A phenylalanine sits in the middle of our binding site, in a loop flanked by two arginines and followed by a helix carrying a pair of histidines. The protein is an acylphosphatase from the bacterial division CPR2, and the binder is an antibody Fv. All the structures and binding outcomes we discuss come from computation, and none has been measured.

Here is the target: MVKRLHLLVKGDVRGVFYRHHASKKARDLKLTGRIRNEANGDVSISVEGESDALKDFVDWAWEGSPMAEVADVDTTESEAISEFEDFQII

And here is the starting antibody: VH: QVQLVQSGAEVKKPGASVKVSCRASGYTLASHFTHWVRQAPGQGLEWMGWSSVKYGKTNYTQKFQGRVTLTTDTSINTAYMELSRLRPDDTAVYYCARLPDDDFPADDPAPWGQGTLVTVSS VL: QSVLTQPPSASGSPGQSVTISCTGTSNDVGDNLLPSWYQHHPGKAPKLMIYEVNKRPSGVPDRFSGSKSGNTASLTVSGLQAEDEADYYCNSVDLSFQEVFGGGTKLTVL

Predicted complex (target, then binder):
């Protein structure tokens, strides 16, 4: 079942290449979406794909990149709209 | 106003060690990654590694693992690169630098040191 | 294996535009290529011209621009001036926090 998630990642997650590692993980899981640094220090992700792959991606998002210290991952589910053709760092 | 100033040129024999210093002014090394990059004659830029006081870590290329040591003395805002068991093909200009990370503001400086020529010959 | 490939040289006449390419050859770098570009005049320290594909640090003129399409990043220098004659290096980071430089492109202003 294809779903859409929006993740808001909080913690010490900037300057540690979180977006680069997330992109690799999403591509390996065949997910599409985009990831951006937010002005307030959070990292936000919009991602679409199979529900099992999305679950694995959320599990990874809690780990983060090697030097990240993730404090919270706020996840919101919505209907997939096939917005993305690839996974992009923006 | 922001700058990195490196120690002077060195001439070394094969098998010796060299320690290049890099003093920062206008910003605090402890809060940023410090990178070391070299350029051998006629060659491009070659990244050697970085150090981070904030994360308590260093990272080197495989090529330099076991020969390079990167340290920082925060009391004098100075980074050091020590390269041991020198070979003639270690002859290069060695730079310290602050490179952009993935959360780099446009107004932040990305200074490089002026470079330190290390010549290794018998 | 090298993961960032640049042409060894490029040239243009004063006032023209030139584009220098940088192609990632590794999935870890190519897929996540967010390059910086450095200008290096012999005898001087390298200077950051572009970061994160297309962002200019303060003080870099807007005739320097960056772009990316697929695994290839490009630096475009418009309105060429004699002082633009230099070596240009692309640079990115891999997933092991290793920095990678391209081989460099010697830009000649004819």
């Amino acid at each position: 079942m294809v779903k859409r998630l929006h993740l808001l990642v909080k913690g010490d997650v900037r300057g540690v290449f979180y977006r680069h590692h997330a992109s690799k993980k999403a591509r390996d899981l065949k997910l599409t979406g985009r990831i951006r640094n937010e002005a307030n220090g959070d990292v936000s992700i919009s991602v679409e794909g199979e529900s099992d792959a999305l679950k694995d991606f959320v599990d990874w998002a809690w780990e983060g990149s090697p030097m990240a210290e993730v404090a919270d991952v706020d996840t919101t589910e919505s209907e997939a709209i096939s917005e993305f053709e690839d996974f992009q760092i923006i | 106003q922001v700058q990195l100033v490196q120690s002077g040129a060195e001439v070394k024999k094969p098998g010796a060690s060299v320690k290049v210093s890099c003093r920062a002014s206008g910003y605090t090394l402890a809060s940023h990654f410090t990178h070391w990059v070299r350029q051998a004659p006629g060659q491009g830029l070659e990244w050697m590694g970085w150090s981070s006081v904030k994360y308590g870590k260093t990272n080197y290329t495989q090529k330099f693992q076991g020969r390079v040591t990167l340290t920082t003395d925060t009391s004098i805002n100075t980074a050091y690169m020590e390269l041991s068991r020198l070979r003639p093909d270690d002859t290069a200009v060695y730079y310290c630098a602050r490179l952009p990370d993935d959360d780099f503001p446009a107004d932040d400086p990305a200074p490089w040191g002026q470079g330190t020529l290390v010549t290794v010959s018998s | 294996q090298s993961v960032l490939t640049q042409p060894p040289s490029a040239s243009g006449s004063p006032g023209q535009s030139v584009t220098i390419s940088c192609t990632g050859t590794s999935n870890d770098v190519g897929d996540n290529l967010l390059p910086s570009w450095y200008q290096h005049h012999p005898g001087k320290a390298p200077k950051l011209m572009i970061y994160e594909v297309n962002k200019r640090p303060s003080g870099v003129p807007d005739r320097f621009s960056g772009s990316k399409s697929g695994n290839t990043a490009s630096l475009t220098v418009s309105g060429l001036q004699a002082e633009d004659e230099a070596d240009y290096y692309c640079n990115s980071v891999d997933l092991s926090f290793q920095e990678v430089f391209g081989g460099g492109t010697k830009l000649t202003v004819l």

Numbering runs sequentially along each chain. At the outset, heavy-chain CDR-H3 meets the target loop from Arg14 to Phe17, heavy-chain aromatics gather around target Met67, and the light chain lies along the helix. We compare each round with the baseline, the best design so far.

Round one puts tyrosine in place of light-chain Asn32 and isoleucine in place of light-chain Val93. Predicted binding is about the same, so neither is kept. The asparagine's hydrogen bond to target Ser23 gives way to glancing contacts, while isoleucine rests against target Phe17 just as valine does.

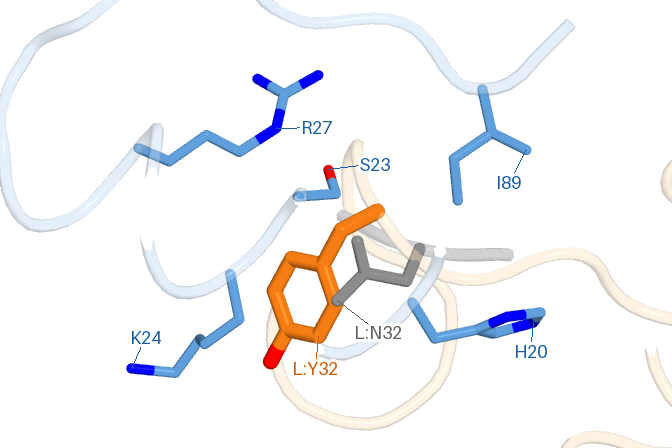
Tyrosine (orange) in place of light-chain Asn32 (gray), with target His20, Ser23, Lys24, Arg27 and Ile89 in blue. Each close-up shows one of several predicted models, with close polar atoms joined by dashes; the text counts only contacts that most of the models share.

Round two tries isoleucine in place of heavy-chain Asp102 and threonine in place of heavy-chain Asp103. The pair is predicted to destabilize the complex greatly. In the baseline, Asp102 hydrogen-bonds to the backbone of target Gly15, Val16 and Phe17, and Asp103 forms a salt bridge with target Arg14. A row of backbone amides is a natural cradle for a carboxylate, so we have probably removed an anchor, although the variant cannot be placed reliably enough to read its contacts.

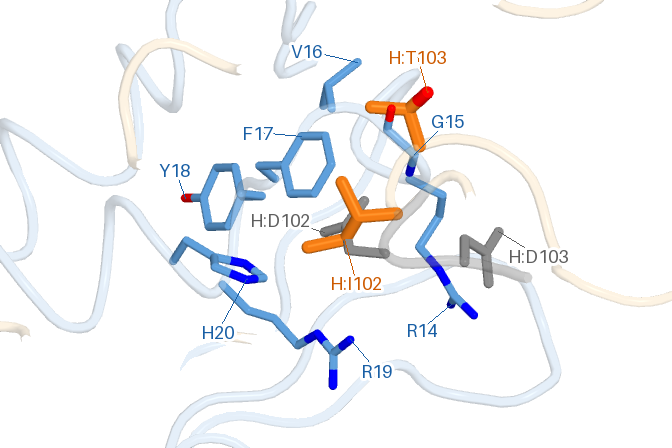
Isoleucine and threonine in place of heavy-chain Asp102 and Asp103, overlaid on the baseline pose beside target Arg14 through His20.

Next comes leucine in place of heavy-chain Asp103, with glutamine in place of light-chain Asn32. This variant is predicted to bind far more weakly. Glutamine keeps the hydrogen bond to target Ser23, but leucine cannot pair with target Arg14, and heavy-chain Asp101 and Asp102 both slip off target Phe17. Losing one charge may unsettle the surrounding loop.

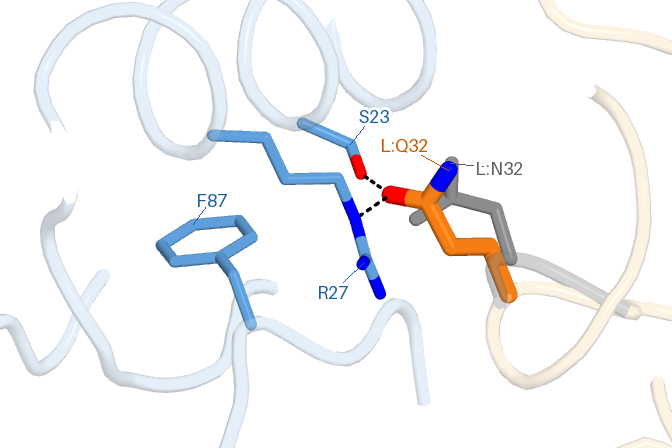
Glutamine in place of light-chain Asn32 near target Ser23, Arg27 and Phe87, with the old binder overlaid on the new pose.

In round four we have glutamine in place of heavy-chain Asp103 and methionine in place of light-chain Leu34, and the prediction is weaker binding. Methionine touches target His20 and Ile89, as leucine does. Glutamine still lies against target Arg14, but without the salt bridge, and a new one between heavy-chain Lys54 and target Asp12 apparently cannot compensate.

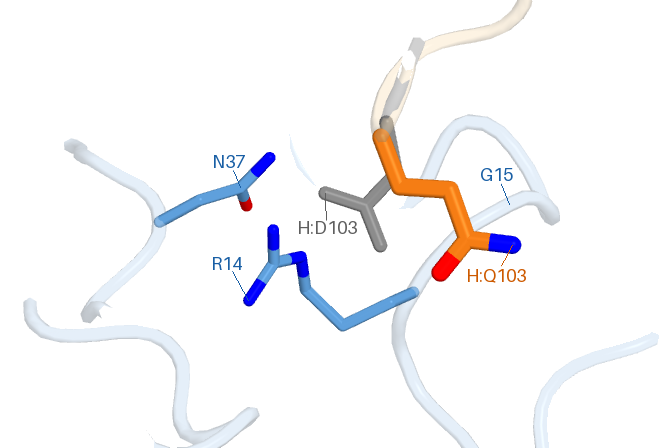
Glutamine in place of heavy-chain Asp103, with target Arg14, Gly15 and Asn37.

Round five turns to CDR-L3, with asparagine in place of light-chain Asp94 and valine in place of light-chain Phe97. Together they are predicted to stabilize the complex, and both enter the baseline. Asparagine grazes target His20, where aspartate has no lasting contact. The phenylalanine reaches target Val16, Phe17, His21, Pro66 and Met67, whereas valine keeps only Phe17. Less contact is no obvious route to a gain. Perhaps the ring is crowded, or shedding a charge helps, but we cannot separate the two substitutions.

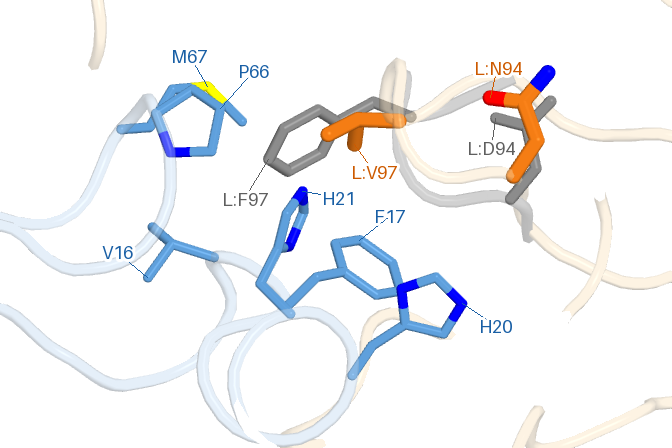
Valine and asparagine in place of light-chain Phe97 and Asp94, with target Val16, Phe17, His20, His21, Pro66 and Met67.

Round six brings glutamate in place of heavy-chain Asp108 and asparagine in place of light-chain Val53. Predicted stability hardly moves, and the baseline stays. Neither position holds a contact with the target before or after, though a little extra packing appears elsewhere.

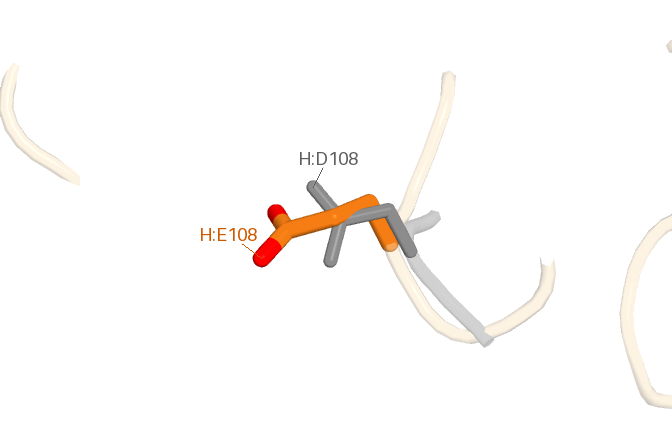
Glutamate in place of heavy-chain Asp108, with no target residue near enough to draw.

Now take isoleucine in place of light-chain Leu33 and lysine in place of light-chain Leu95. The antibody is predicted to bind more weakly. In the current baseline both leucines lean on target His20, and Leu95 also covers target His21 and Lys24. Isoleucine loses touch, and lysine retains only the backbone hydrogen bond to His21, so the likely cost is nonpolar packing along the helix.

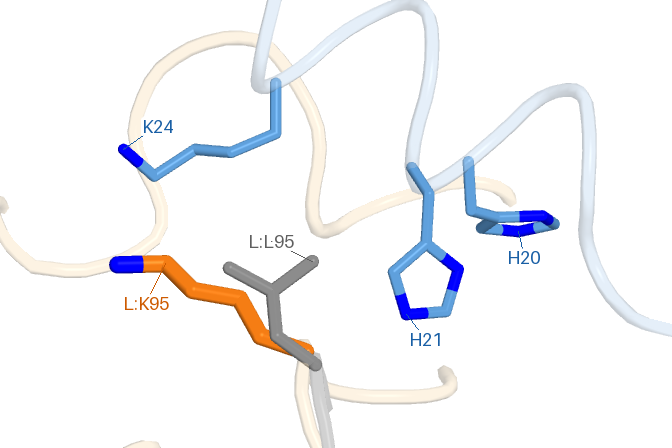
Lysine in place of light-chain Leu95, with target His20, His21 and Lys24.

Round eight, with methionine in place of heavy-chain Phe33 and arginine in place of light-chain Val93, is predicted to destabilize the complex. Methionine meets target Phe17 instead of Met67, and heavy-chain Trp50 leaves Met67 too. Arginine lies against target Phe17 and His20 but loses valine's backbone hydrogen bond to the histidine. These losses seem to outweigh a new salt bridge from heavy-chain Asp102 to target Arg19.

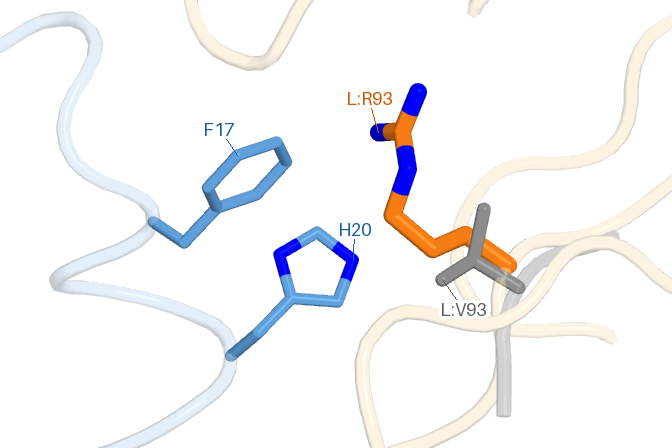
Arginine in place of light-chain Val93 beside target Phe17 and His20, with the old binder overlaid on the new pose.

Round nine puts histidine in place of heavy-chain Asp101 and glutamate in place of heavy-chain Asp102. Much weaker binding is predicted. Histidine still touches target Phe17. Glutamate pairs with target Arg19 and hydrogen-bonds to Asn37, but gives up the bonds to the target backbone, which in this baseline run from Gly15 to Tyr18. The charge is the same, yet one extra methylene appears to be too long for the cradle.

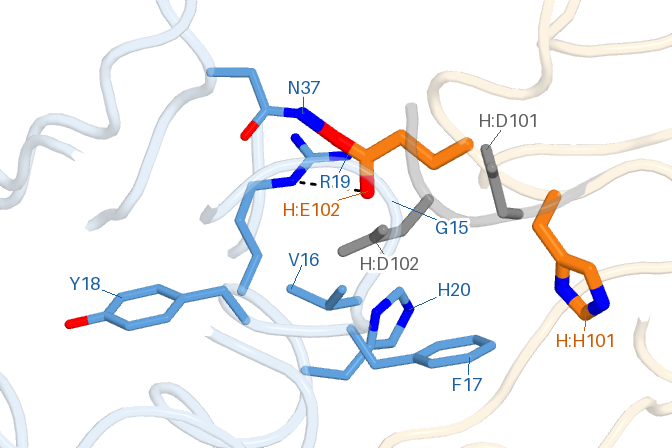
Histidine and glutamate in place of heavy-chain Asp101 and Asp102, with target Gly15 through His20 and Asn37.

What about alanine in place of heavy-chain Tyr55, with tyrosine in place of light-chain Glu52? They are predicted to destabilize the complex severely. The ring of Tyr55 covers target Val16 and Met67, while alanine scarcely reaches the methionine. Glu52 has a salt bridge with target Arg19, and its replacement finds no steady partner. Either loss could matter.

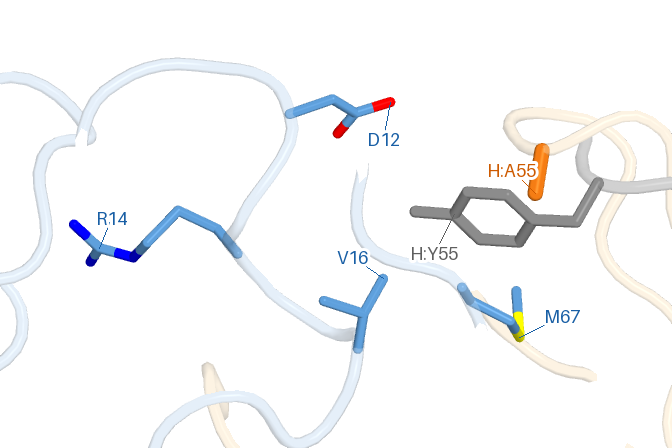
Alanine in place of heavy-chain Tyr55, with target Asp12, Arg14, Val16 and Met67.

Round eleven combines serine in place of light-chain Asn32 with lysine in place of light-chain Leu95, and predicted binding weakens. Serine picks up contact with target His20, where the baseline asparagine now has none. Lysine again forfeits the leucine's packing, and here sits close to target Lys24, which probably repels it. The salt bridge from light-chain Asp31 to target Arg27 also goes.

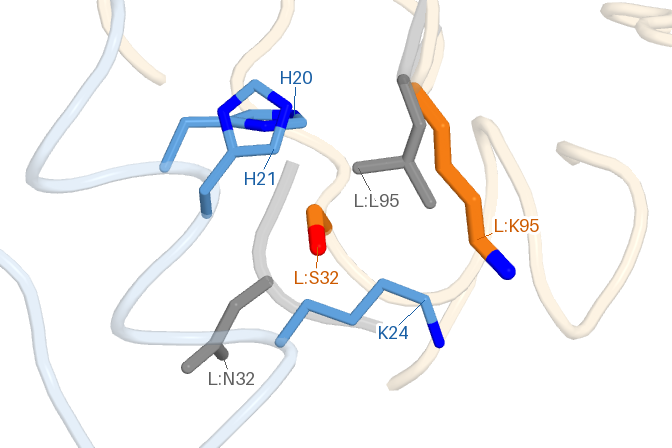
Serine and lysine in place of light-chain Asn32 and Leu95 near target His20, His21 and Lys24, with the old binder overlaid on the new pose.

For round twelve, we have glutamate in place of heavy-chain Asp103 and aspartate in place of light-chain Asn32. The complex is predicted to be far less stable. Yet glutamate preserves the salt bridge to target Arg14, and aspartate adds one to target Arg27, along with a hydrogen bond to Ser23. The contacts do not explain this result.

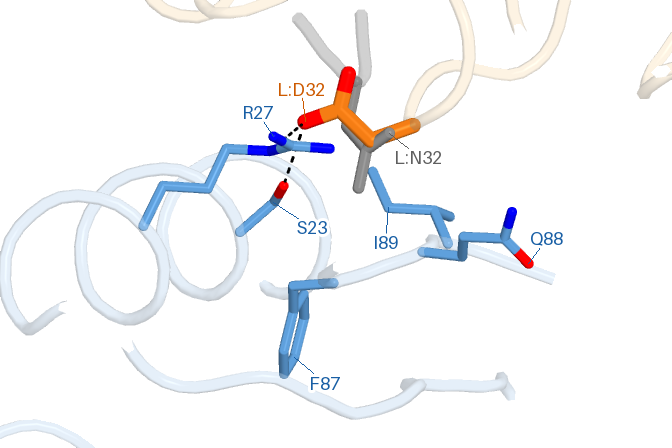
Aspartate in place of light-chain Asn32, with target Ser23, Arg27, Phe87, Gln88 and Ile89.

With phenylalanine in place of light-chain Leu33 and asparagine in place of light-chain Glu52, the next variant is predicted to bind more weakly. Neither newcomer stays in contact, so the likely causes are the lost packing against target His20 and the lost salt bridge with target Arg19.

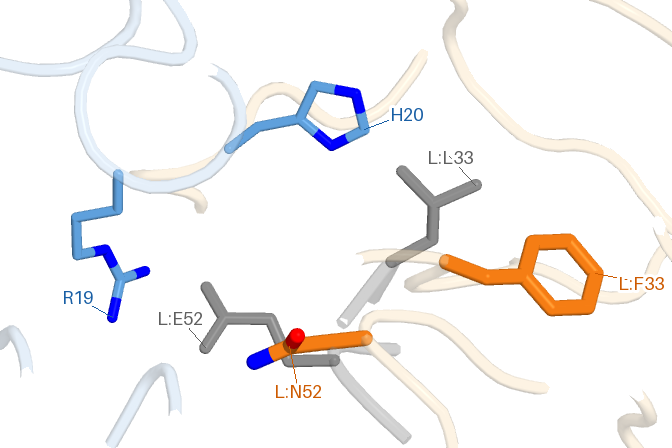
Phenylalanine and asparagine in place of light-chain Leu33 and Glu52, with target Arg19 and His20.

Round fourteen introduces proline in place of light-chain Leu34 and isoleucine in place of light-chain Leu95. A large destabilization is predicted. Proline touches target His20 instead of Ile89, while isoleucine holds target His21 and Lys24 but releases His20. These shifts look small for such a drop, so proline's constraint on the backbone may contribute.

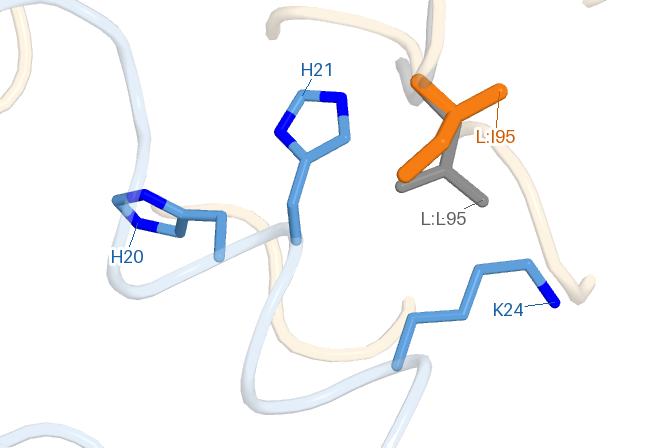
Isoleucine in place of light-chain Leu95, with target His20, His21 and Lys24.

Round fifteen has tyrosine in place of heavy-chain Asp102 and glutamate in place of light-chain Asn94. This antibody is predicted to bind far more weakly, and no dependable arrangement of the complex emerges. Since the asparagine only brushes target His20, suspicion falls mainly on the bulky, neutral tyrosine, a poor match for the target's backbone cradle.

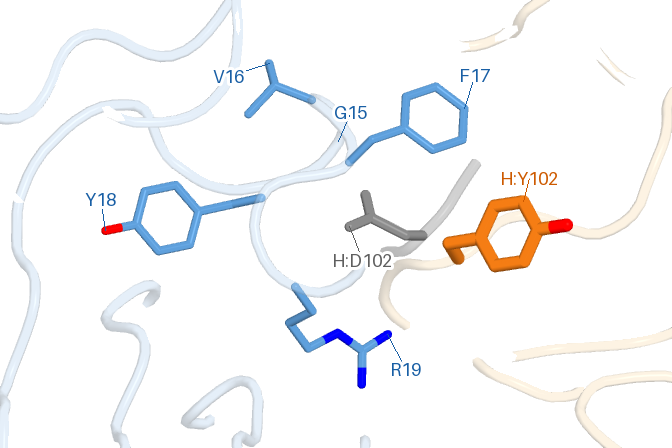
Tyrosine in place of heavy-chain Asp102, overlaid on the baseline pose beside target Gly15 through Arg19.

Round sixteen puts tyrosine in place of light-chain Val29 and isoleucine in place of light-chain Asn32. The variant is predicted to bind more tightly and becomes the baseline. Neither position has a steady target contact before or after, and light-chain Leu95 even lets go of target His20. The pair may reshape CDR-L1, but the contacts offer no direct explanation.

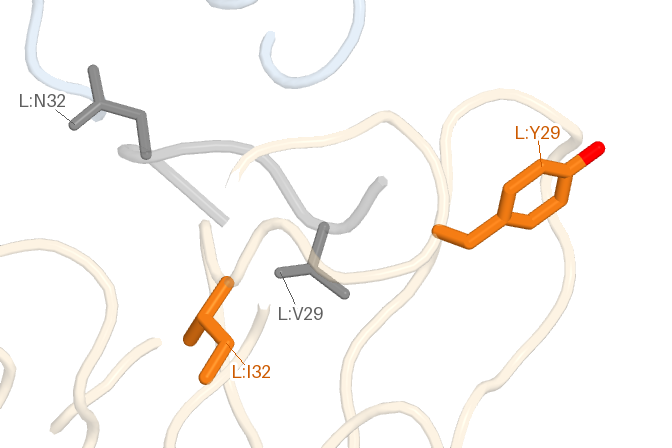
Tyrosine and isoleucine in place of light-chain Val29 and Asn32, with the old binder overlaid on the new pose and no target residue near enough to draw.

On this baseline, round seventeen repeats glutamate in place of heavy-chain Asp108 and asparagine in place of light-chain Val53. Predicted binding is essentially unchanged, and neither is kept. Both positions still make no lasting contact with the target.

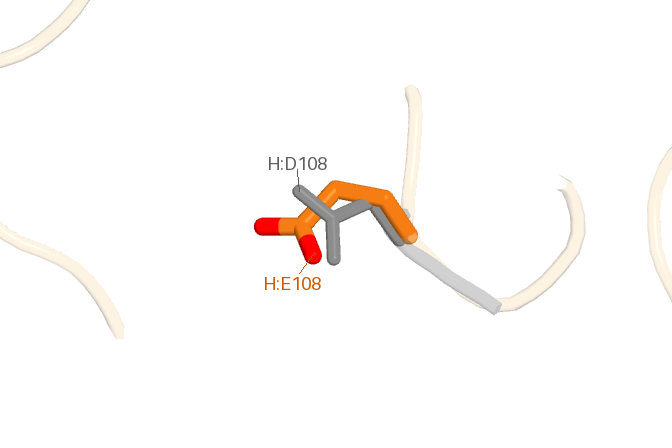
Glutamate in place of heavy-chain Asp108, with no target residue within drawing range.

The best design is therefore the one from round sixteen, which is predicted to bind far more tightly than the starting antibody. Its new residues are light-chain Tyr29, Ile32, Asn94 and Val97, and its interface is modelled with confidence.

Here is its sequence: VH: QVQLVQSGAEVKKPGASVKVSCRASGYTLASHFTHWVRQAPGQGLEWMGWSSVKYGKTNYTQKFQGRVTLTTDTSINTAYMELSRLRPDDTAVYYCARLPDDDFPADDPAPWGQGTLVTVSS VL: QSVLTQPPSASGSPGQSVTISCTGTSNDYGDILLPSWYQHHPGKAPKLMIYEVNKRPSGVPDRFSGSKSGNTASLTVSGLQAEDEADYYCNSVNLSVQEVFGGGTKLTVL

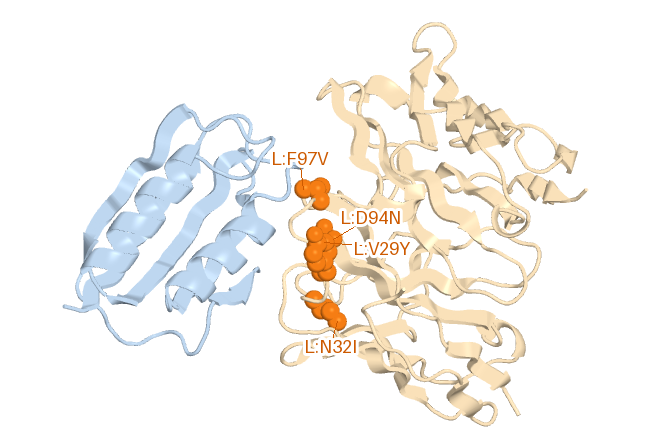
The whole final complex, with the target in pale blue, the binder in pale orange and the side chains changed from the start as orange spheres.

So what does this target want? Our substitutions come in pairs, so the lessons for single positions are inferences. Above all, the predictions favor aspartate at heavy-chain 102, cradled by the target backbone from Gly15 to Tyr18, and another at heavy-chain 103, facing target Arg14. Around that core, they favor light-chain Glu52 opposite target Arg19, the rings of heavy-chain Phe33, Trp50 and Tyr55 around target Met67, and leucines at light-chain 33, 34 and 95 over the target's helix and Ile89. Compact nonpolar side chains at light-chain 93 and 97 suit target Phe17. The predicted gains come from light-chain Asn94 with Val97, and from light-chain Tyr29 with Ile32, which appear to act indirectly.

The predictions argue against lengthening or neutralizing either key aspartate, stripping aromatics from around target Met67, and placing positive charge at light-chain 93 or 95 or proline at light-chain 34.